# Fitting a nanobody to a folate-pathway enzyme

An arginine juts from a helix of the target, offering a charged tip for salt bridges and a long stem for nonpolar contact. It belongs to 2-amino-4-hydroxy-6-hydroxymethyldihydropteridine pyrophosphokinase from Acidobacteriota, and the binder facing it was a nanobody.

Target sequence: MPKAAIALGSNLGDRQEHLSQAIQQLSTFGQVLAVSTFRDTAPVGYLDQPHFLNGACLLETGLTPLILLREMLEIERKMGRNRAIVPQKGPRVLDLDLLLYDDLVLHEHGLTLPHPAMHERLFVLEPLAEIAPEWVHPVLHSTIAELRDSLS

Starting nanobody: QVQLQESGGGLVQAGGSLRLSCAVSGSLSSDNIMDWYRQAPGKQRELVASLLPTGITYYADSVKGRFTITRDNAKNTVYLQMNSLKPEDTAVYYCHAIDLALHRGRDDGYYWGQGTQVTVSS

The two are predicted to dock like this:
């Protein structure tokens, strides 16, 4: 069964509860193998928004990458990503990002794996290194722990 | 600015058919997900049908075999063909788009239409 690494974030409302509910929803698509601790991170660049709570989880799933992405987007929508009337930038109840899917390198249909920015984001790498430090990034050929240390 | 405009709703008797249309204007990437949602009175908005950029379709269990989502790229229009309609299908139907080229920014790429009412009489 394929293994996926997923980043989670929330900066609106009960952030802890939102991340916990997201993980519960993800478990309906497979087995959650690990969940990191959640970390409070300050916004960077845009100071006029609340702090994020960030984490990562590992999911063993039979879903293909694009189908998994579709389900993750529906979890985000159900948790309150509502732009029906006025589309604008703002705080997010829940953000889910697909980071890795086994060692797959994929660049099609608007989906890129590994996530193209994960190696630049300490708020992704710190929680992911907690639960998967030895996972090798299939493009950069470095472990998650090594990528985290390169930003420290 | 991407805008979605639904049409084709109305009153129909049970067992009947309707085709909803969603006209897409603006710069929506070809790498998109097009959805239909519906919201009945007193209920949460639910996904009815989804069309992925691969051409794969998803349907809620309650509409499988009765509803079909399609796209006409020449007209920039997405359709929902609704057959064998039941009173339980009564709802406001919303067109929804996710621009996967923009989703990476956390803030952009989600668009909703204003909705079109479908009423199925018994």
């Amino acid at each position: 069964m394929p293994k996926a690494a997923i980043a989670l974030g929330s900066n609106l409302g009960d952030r802890q509860e939102h991340l916990s509910q997201a993980i519960q929803q993800l478990s309906t698509f497979g087995q959650v193998l690990a969940v990191s601790t959640f970390r409070d991170t300050a916004p960077v660049g845009y100071l006029d928004q609340p702090h994020f709570l960030n984490g990562a989880c590992l999911l063993e799933t039979g879903l293909t990458p694009l189908i998994l992405l579709r389900e993750m987007l529906e979890i985000e929508r159900k948790m309150g990503r509502n732009r029906a009337i006025v589309p604008q930038k703002g705080p997010r109840v829940l953000d889910l990002d697909l980071l890795l899917y086994d060692d797959l390198v994929l660049h099609e249909h608007g989906l890129t794996l590994p996530h193209p920015a994960m190696h630049e984001r300490l708020f992704v790498l710190e929680p992911l290194a907690e639960i998967a430090p030895e996972w090798v990034h299939p493009v950069l050929h470095s472990t998650i722990a090594e990528l985290r240390d390169s930003l420290s | 600015q991407v805008q979605l405009q639904e049409s084709g709703g109305g009153l129909v008797q049970a067992g009947g058919s309707l085709r909803l249309s969603c006209a897409v204007s603006g710069s929506l990437s070809s790498d998109n997900i097009m959805d239909w949602y519906r919201q009945a009175p007193g209920k949460q908005r639910e996904l009815v049908a989804s069309l992925l950029p691969t051409g794969i379709t998803y349907y809620a269990d309650s509409v499988k075999g009765r509803f079909t989502i399609t796209r006409d790229n020449a007209k920039n229009t997405v359709y929902l063909q609704m057959n064998s309609l039941k009173p339980e299908d009564t709802a406001v139907y919303y067109c929804h788009a996710i621009d996967l080229a923009l989703h990476r920014g956390r803030d952009d790429g989600y668009y909703w239409g204003q909705g079109t009412q479908v009423t199925v009489s018994s």

The structures and every shift in binding described here were computed, and none was checked by experiment. Numbering runs sequentially along each chain rather than following an antibody scheme.

At the start, that target arginine, Arg70, met the binder's CDR1 and CDR2 loops and its framework, while CDR3 reached across to target Arg92, Asp95 and Asp97. Each round made one or two swaps in the parent, the best design up to that point.

## CDR2 and CDR3 on the target surface

Round 1 tried L52F in CDR2, and predicted affinity fell. Binder Leu52 had rested against target Leu66 and Arg70. The variant could not be placed reliably, so its contacts offered no explanation, and the starting design was kept.

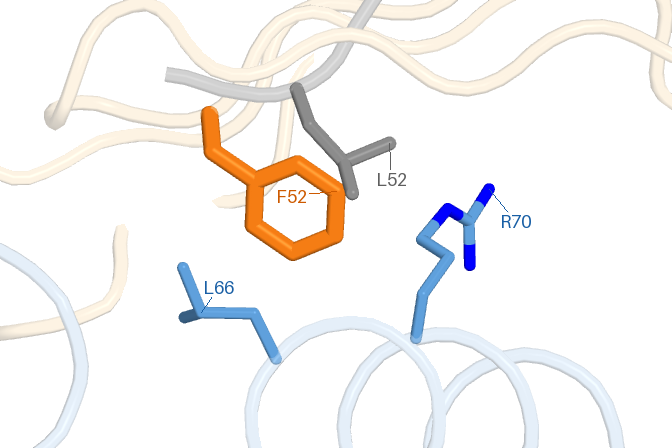
L52F beside target Leu66 and Arg70, with the old side chain in gray, the new one in orange and target residues in blue. In every panel, a dashed line is a polar contact in that particular model; the text counts only contacts that most of the models share.

Round 2 brought G105R/D107Q to CDR3 for a predicted gain, and became the parent. Binder position 105 had no lasting contact before or after. Gln107 gave up the aspartate's salt bridge to target Arg92, while binder His103 gained a hydrogen bond to target Glu76. Neither swap can be credited alone.

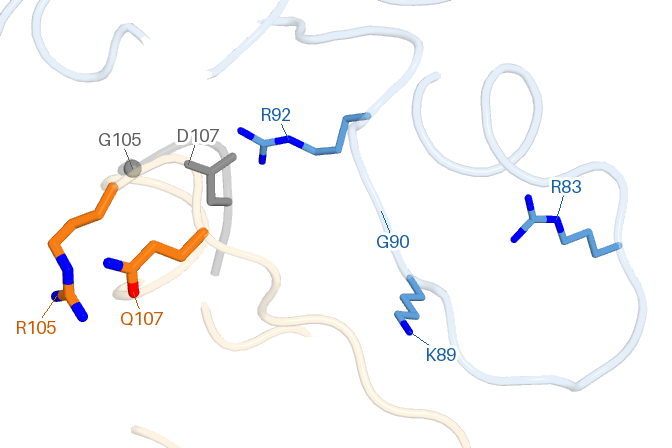
G105R/D107Q with target Arg83, Lys89, Gly90 and Arg92.

With H103I in round 3, the design ranked far worse. In CDR3, His103 had lain against target Leu73 and bonded to Glu76. Isoleucine cannot make that hydrogen bond, a plausible cause, though the variant gave no dependable structure.

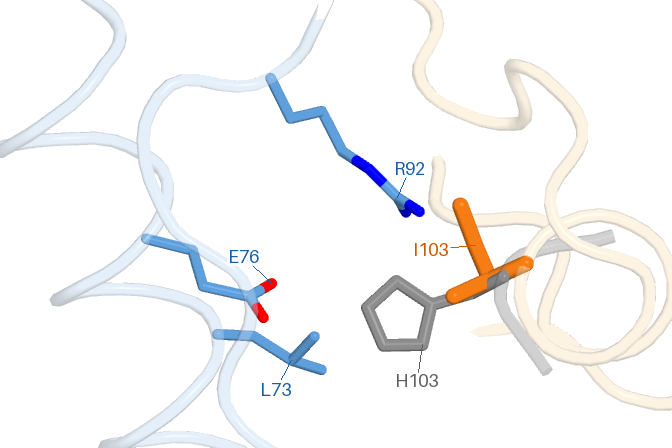
H103I laid onto the parent's pose, near target Leu73, Glu76 and Arg92.

Round 4 made T54G in CDR2, and predicted affinity rose, so the swap was kept. Threonine had only grazed target Leu66, Glu108 and His109, and glycine just brushed His109. Elsewhere, binder Tyr110 settled against target Arg81. Glycine's backbone freedom may suit this loop.

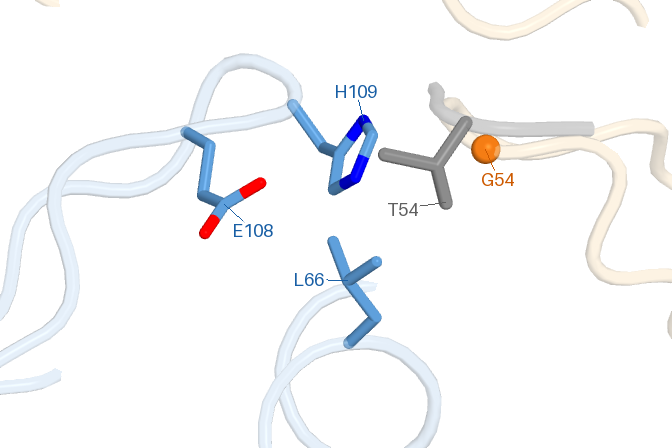
T54G with target Leu66, Glu108 and His109.

Next door, P53Y in round 5 had a negative predicted effect. Tyrosine kept proline's contact with target His109 and added a hydrogen bond to Glu108. However, the binder shifted and lost packing against target Arg70 and Glu74, which may have outweighed the additions.

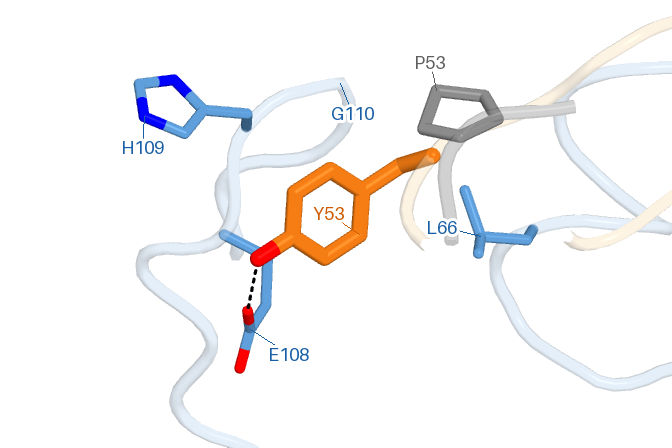
P53Y with target Leu66, Glu108, His109 and Gly110.

Round 6 tried Y110E in CDR3, and predicted affinity stayed about level. Tyrosine's contact with target Arg81 gave way to a glancing one between glutamate and target Arg77. The parent retained tyrosine.

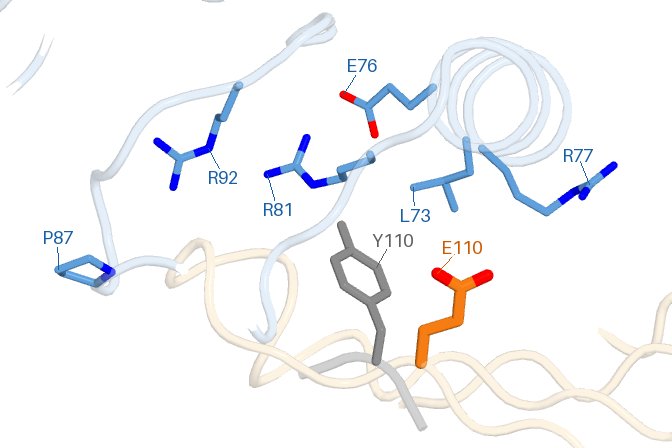
Y110E among target residues including Glu76, Arg77, Arg81 and Arg92.

## Around target Arg70

In round 7, S50D in CDR2 gave a predicted loss. Serine had hydrogen-bonded to target Arg70, and aspartate formed salt bridges with Arg70 and Arg77. But the binder moved, and its Ile33, Asp35 and Tyr37 lost interactions with Arg70. The new acid seems to have competed with the arginine's existing partners.

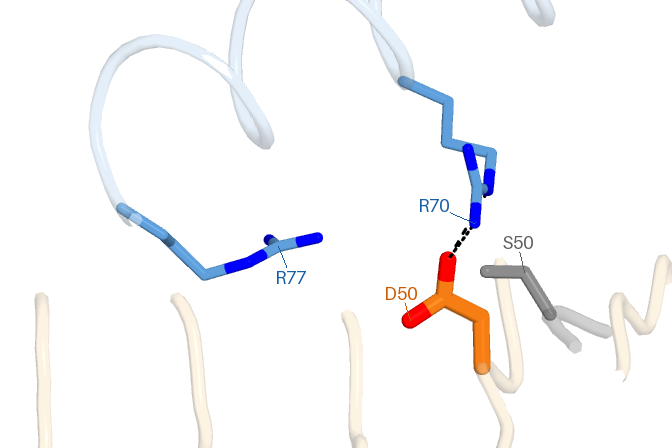
S50D with target Arg70 and Arg77.

Round 8 repeated L52F, which now ranked better and was carried forward. Like leucine, the ring lay against target Leu66 and Arg70, but the pose shifted. Binder Pro53 gained a backbone hydrogen bond to target His109 and contact with Gly110, and binder Ile56 reached His109, although some contacts with Arg70 and Gly110 were lost elsewhere. The parent had acquired G105R/D107Q and T54G since round 1, so the ring's value apparently depended on that background.

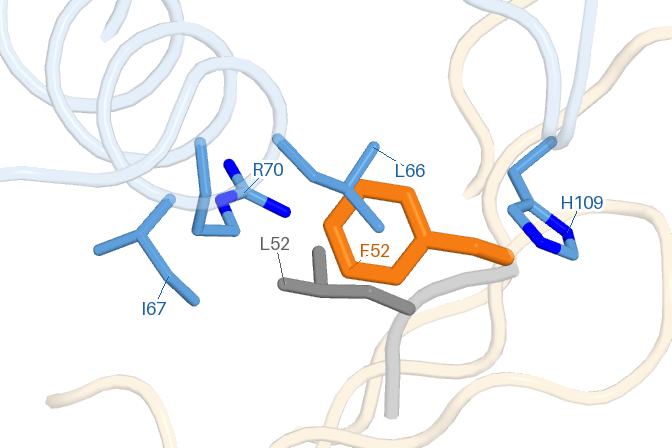
L52F with target Leu66, Ile67, Arg70 and His109.

Round 9 put D35P in CDR1, and predicted affinity fell sharply. Binder Asp35 had formed a salt bridge with target Arg70. Proline removes the charge and constrains the backbone, and without a trustworthy pose either could be responsible.

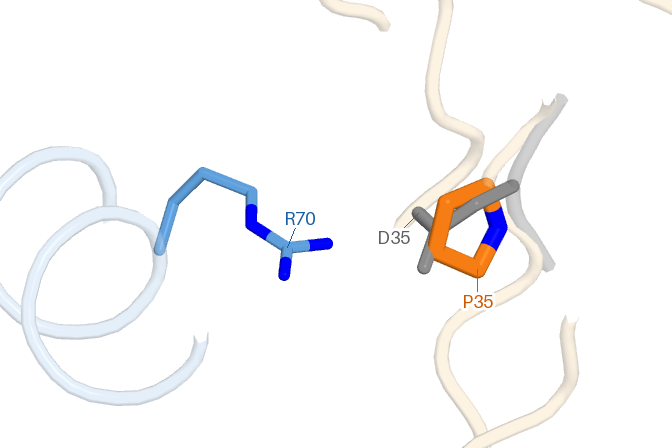
D35P laid onto the parent's pose, beside target Arg70.

## Along CDR3 and the target's His109 loop

Y110E returned in round 10, with a positive predicted effect, and joined the parent. By then binder Tyr110 had a hydrogen bond to target Glu76 as well as contact with Arg81. Glutamate only skimmed target Arg77, and binder His103 lost a bond to the backbone of target Leu96. These contacts do not explain the gain, though an acid might suit the nearby arginines in this pose.

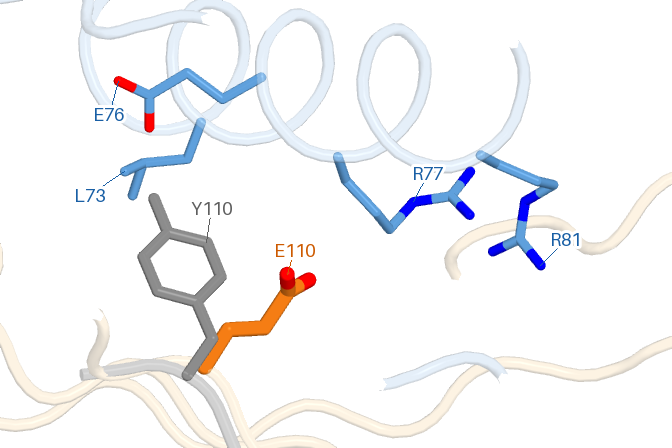
Y110E with target Leu73, Glu76, Arg77 and Arg81.

Round 11 restored two starting residues with Q107D/E110Y, and predicted affinity was lower. Binder position 107 remained at the fringe of target Arg92, while Tyr110 hydrogen-bonded to target Glu76 and Arg92. Added bonds did not guarantee a better rank, and the loss cannot be assigned to one swap.

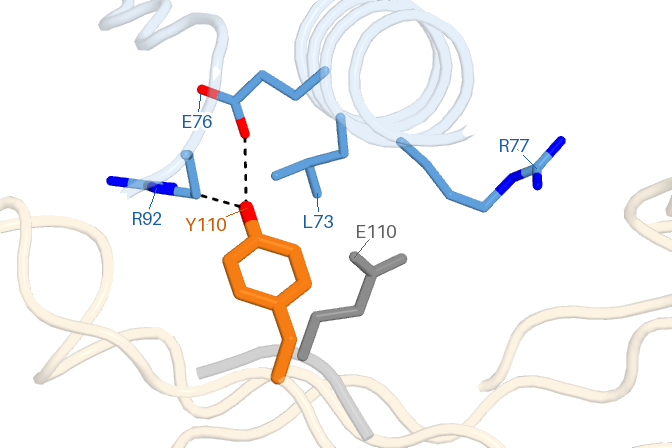
E110Y with target Leu73, Glu76, Arg77 and Arg92.

R104G in round 12 produced a large predicted loss. Binder Arg104 had bonded to the backbone of target Gly110 and leaned on Pro116, whereas glycine kept only the backbone bond to target Arg121. The pose shifted, and binder Arg106 lost its hold on target Asp95 and Asp97, suggesting that Arg104 helps position the loop.

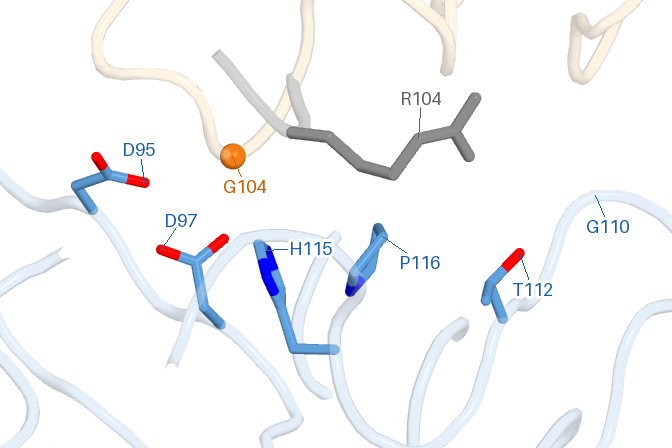
R104G with target Asp95, Asp97, Gly110, Thr112, His115 and Pro116.

Round 13 combined G54D/Q107D across CDR2 and CDR3 and ranked worse. Both positions went from faint contact to hydrogen bonding, Asp54 with the backbone of target His109 and Asp107 through its own backbone with target Arg92. Binder Glu110 also gained a salt bridge to target Arg83. Binder Pro53 lost its bond to His109, however, which was one possible cost.

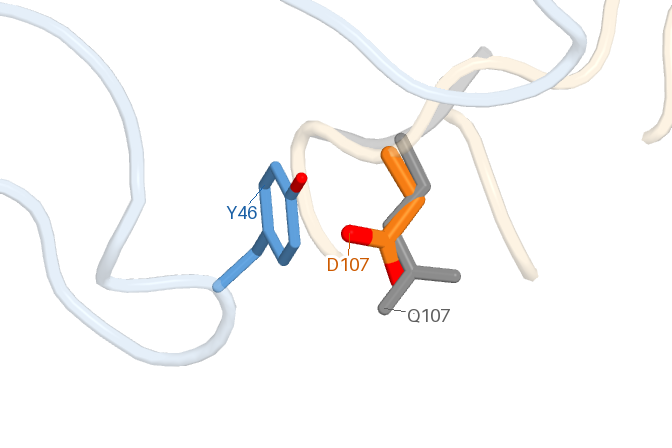
Q107D with target Tyr46.

Round 14 paired P53S/R106G, and predicted affinity was far lower. Binder Arg106 had made a salt bridge with target Asp97, bonded to Asn54 and nestled against Asp95 and Phe123. Glycine offered only a backbone bond to target Arg92. Serine kept little of proline's contact with target His109, and the binder shifted. Both swaps may have contributed.

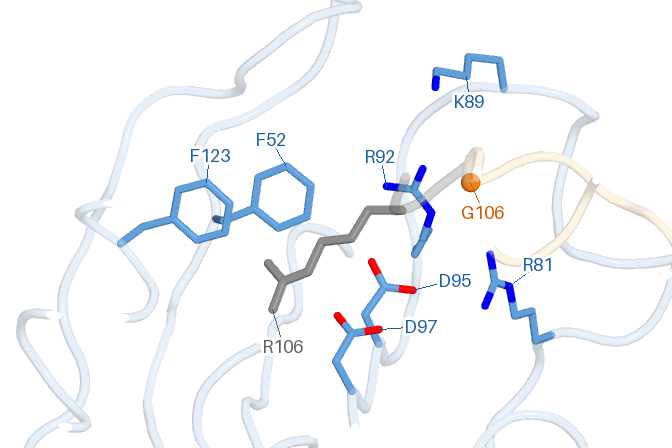
R106G among target residues including Phe52, Arg92, Asp95, Asp97 and Phe123.

In round 15, D108Y in CDR3 left the rank essentially unchanged and was not kept. Aspartate had hardly reached target Arg92, while tyrosine met target Arg83 and Gln88, bonding backbone to backbone with the latter. The extra contact brought no evident benefit.

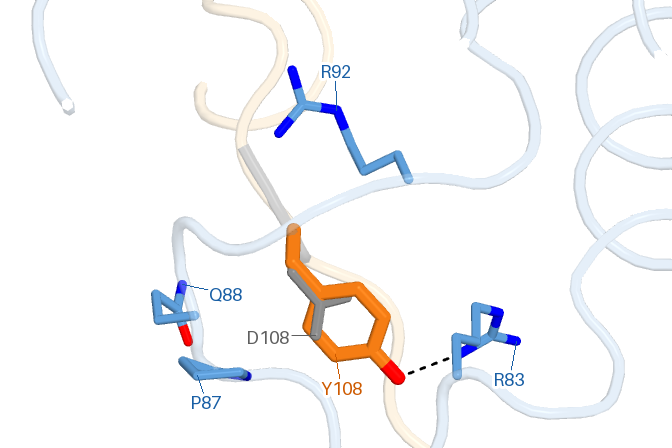
D108Y with target Arg83, Pro87, Gln88 and Arg92.

Round 16 tested P53S alone, for a predicted loss. Proline's backbone bond to target His109 and its fit against His109 and Gly110 dwindled to a light touch on Gly110. Its rigid ring may hold CDR2 in shape. The milder loss compared with round 14 suggests that removing Arg106 had done further harm there.

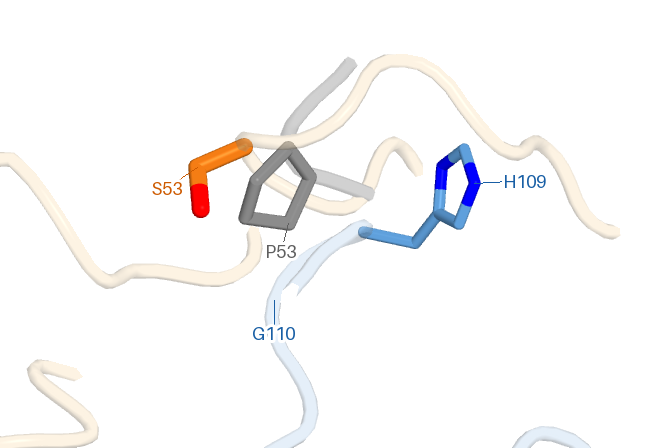
P53S with target His109 and Gly110.

Round 17 introduced L100K in CDR3, with a strongly negative predicted effect. Binder Leu100 had sat against target Gly110. A charge is probably costly in that snug spot, though the variant's placement was too uncertain to show it.

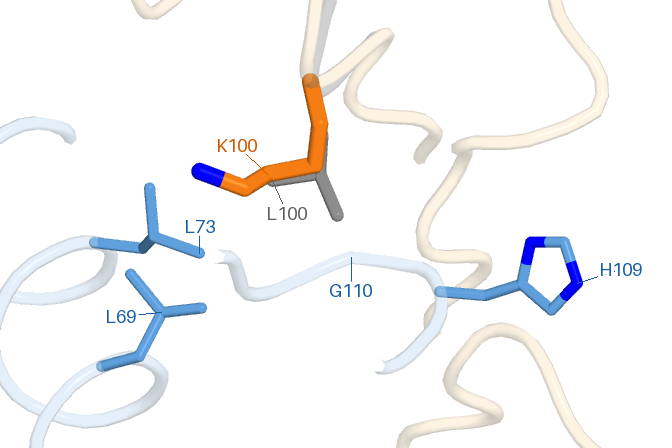
L100K laid onto the parent's pose, near target Leu69, Leu73, His109 and Gly110.

## The whole interface

The best design was the parent from round 10, carrying L52F/T54G/G105R/D107Q/Y110E. It ranked far better than the start, and its interface was predicted with confidence.

Final nanobody: QVQLQESGGGLVQAGGSLRLSCAVSGSLSSDNIMDWYRQAPGKQRELVASLFPGGITYYADSVKGRFTITRDNAKNTVYLQMNSLKPEDTAVYYCHAIDLALHRRRQDGEYWGQGTQVTVSS

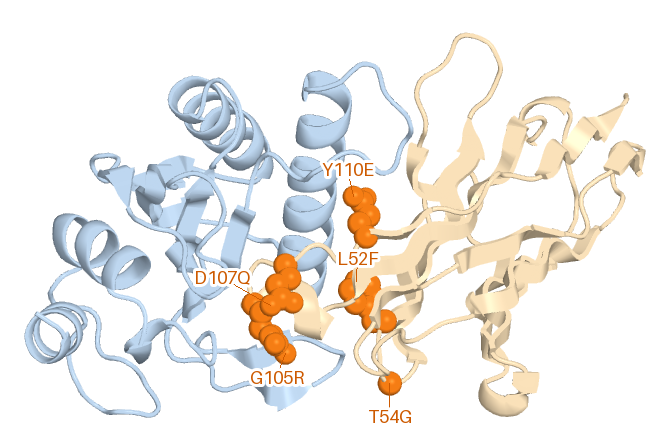
The final complex, with the target in pale blue, the binder in pale orange and side chains that differ from the start as orange spheres.

At the target helix, the predictions favored an acid at binder position 35 to pair with Arg70, alongside framework Tyr37, which was never varied. In CDR2 they favored proline at 53 against the target's His109 loop, glycine at 54 and, in the later background only, phenylalanine at 52 over target Leu66 and Arg70.

In CDR3 they favored nonpolar Leu100, hydrogen-bonding His103 facing target Glu76, and long, positive arginines at 104 and 106, the latter reaching target Asp95 and Asp97. Binder Arg105 and Gln107 helped as a pair, and Glu110 helped only once Phe52 was present.

The predictions argued against a competing acid at binder position 50, proline at 35, tyrosine or serine at 53, lysine at 100, isoleucine at 103, and trimming Arg104 or Arg106 to glycine. New polar contacts generally did not pay when they displaced the existing ones at target Arg70 or His109.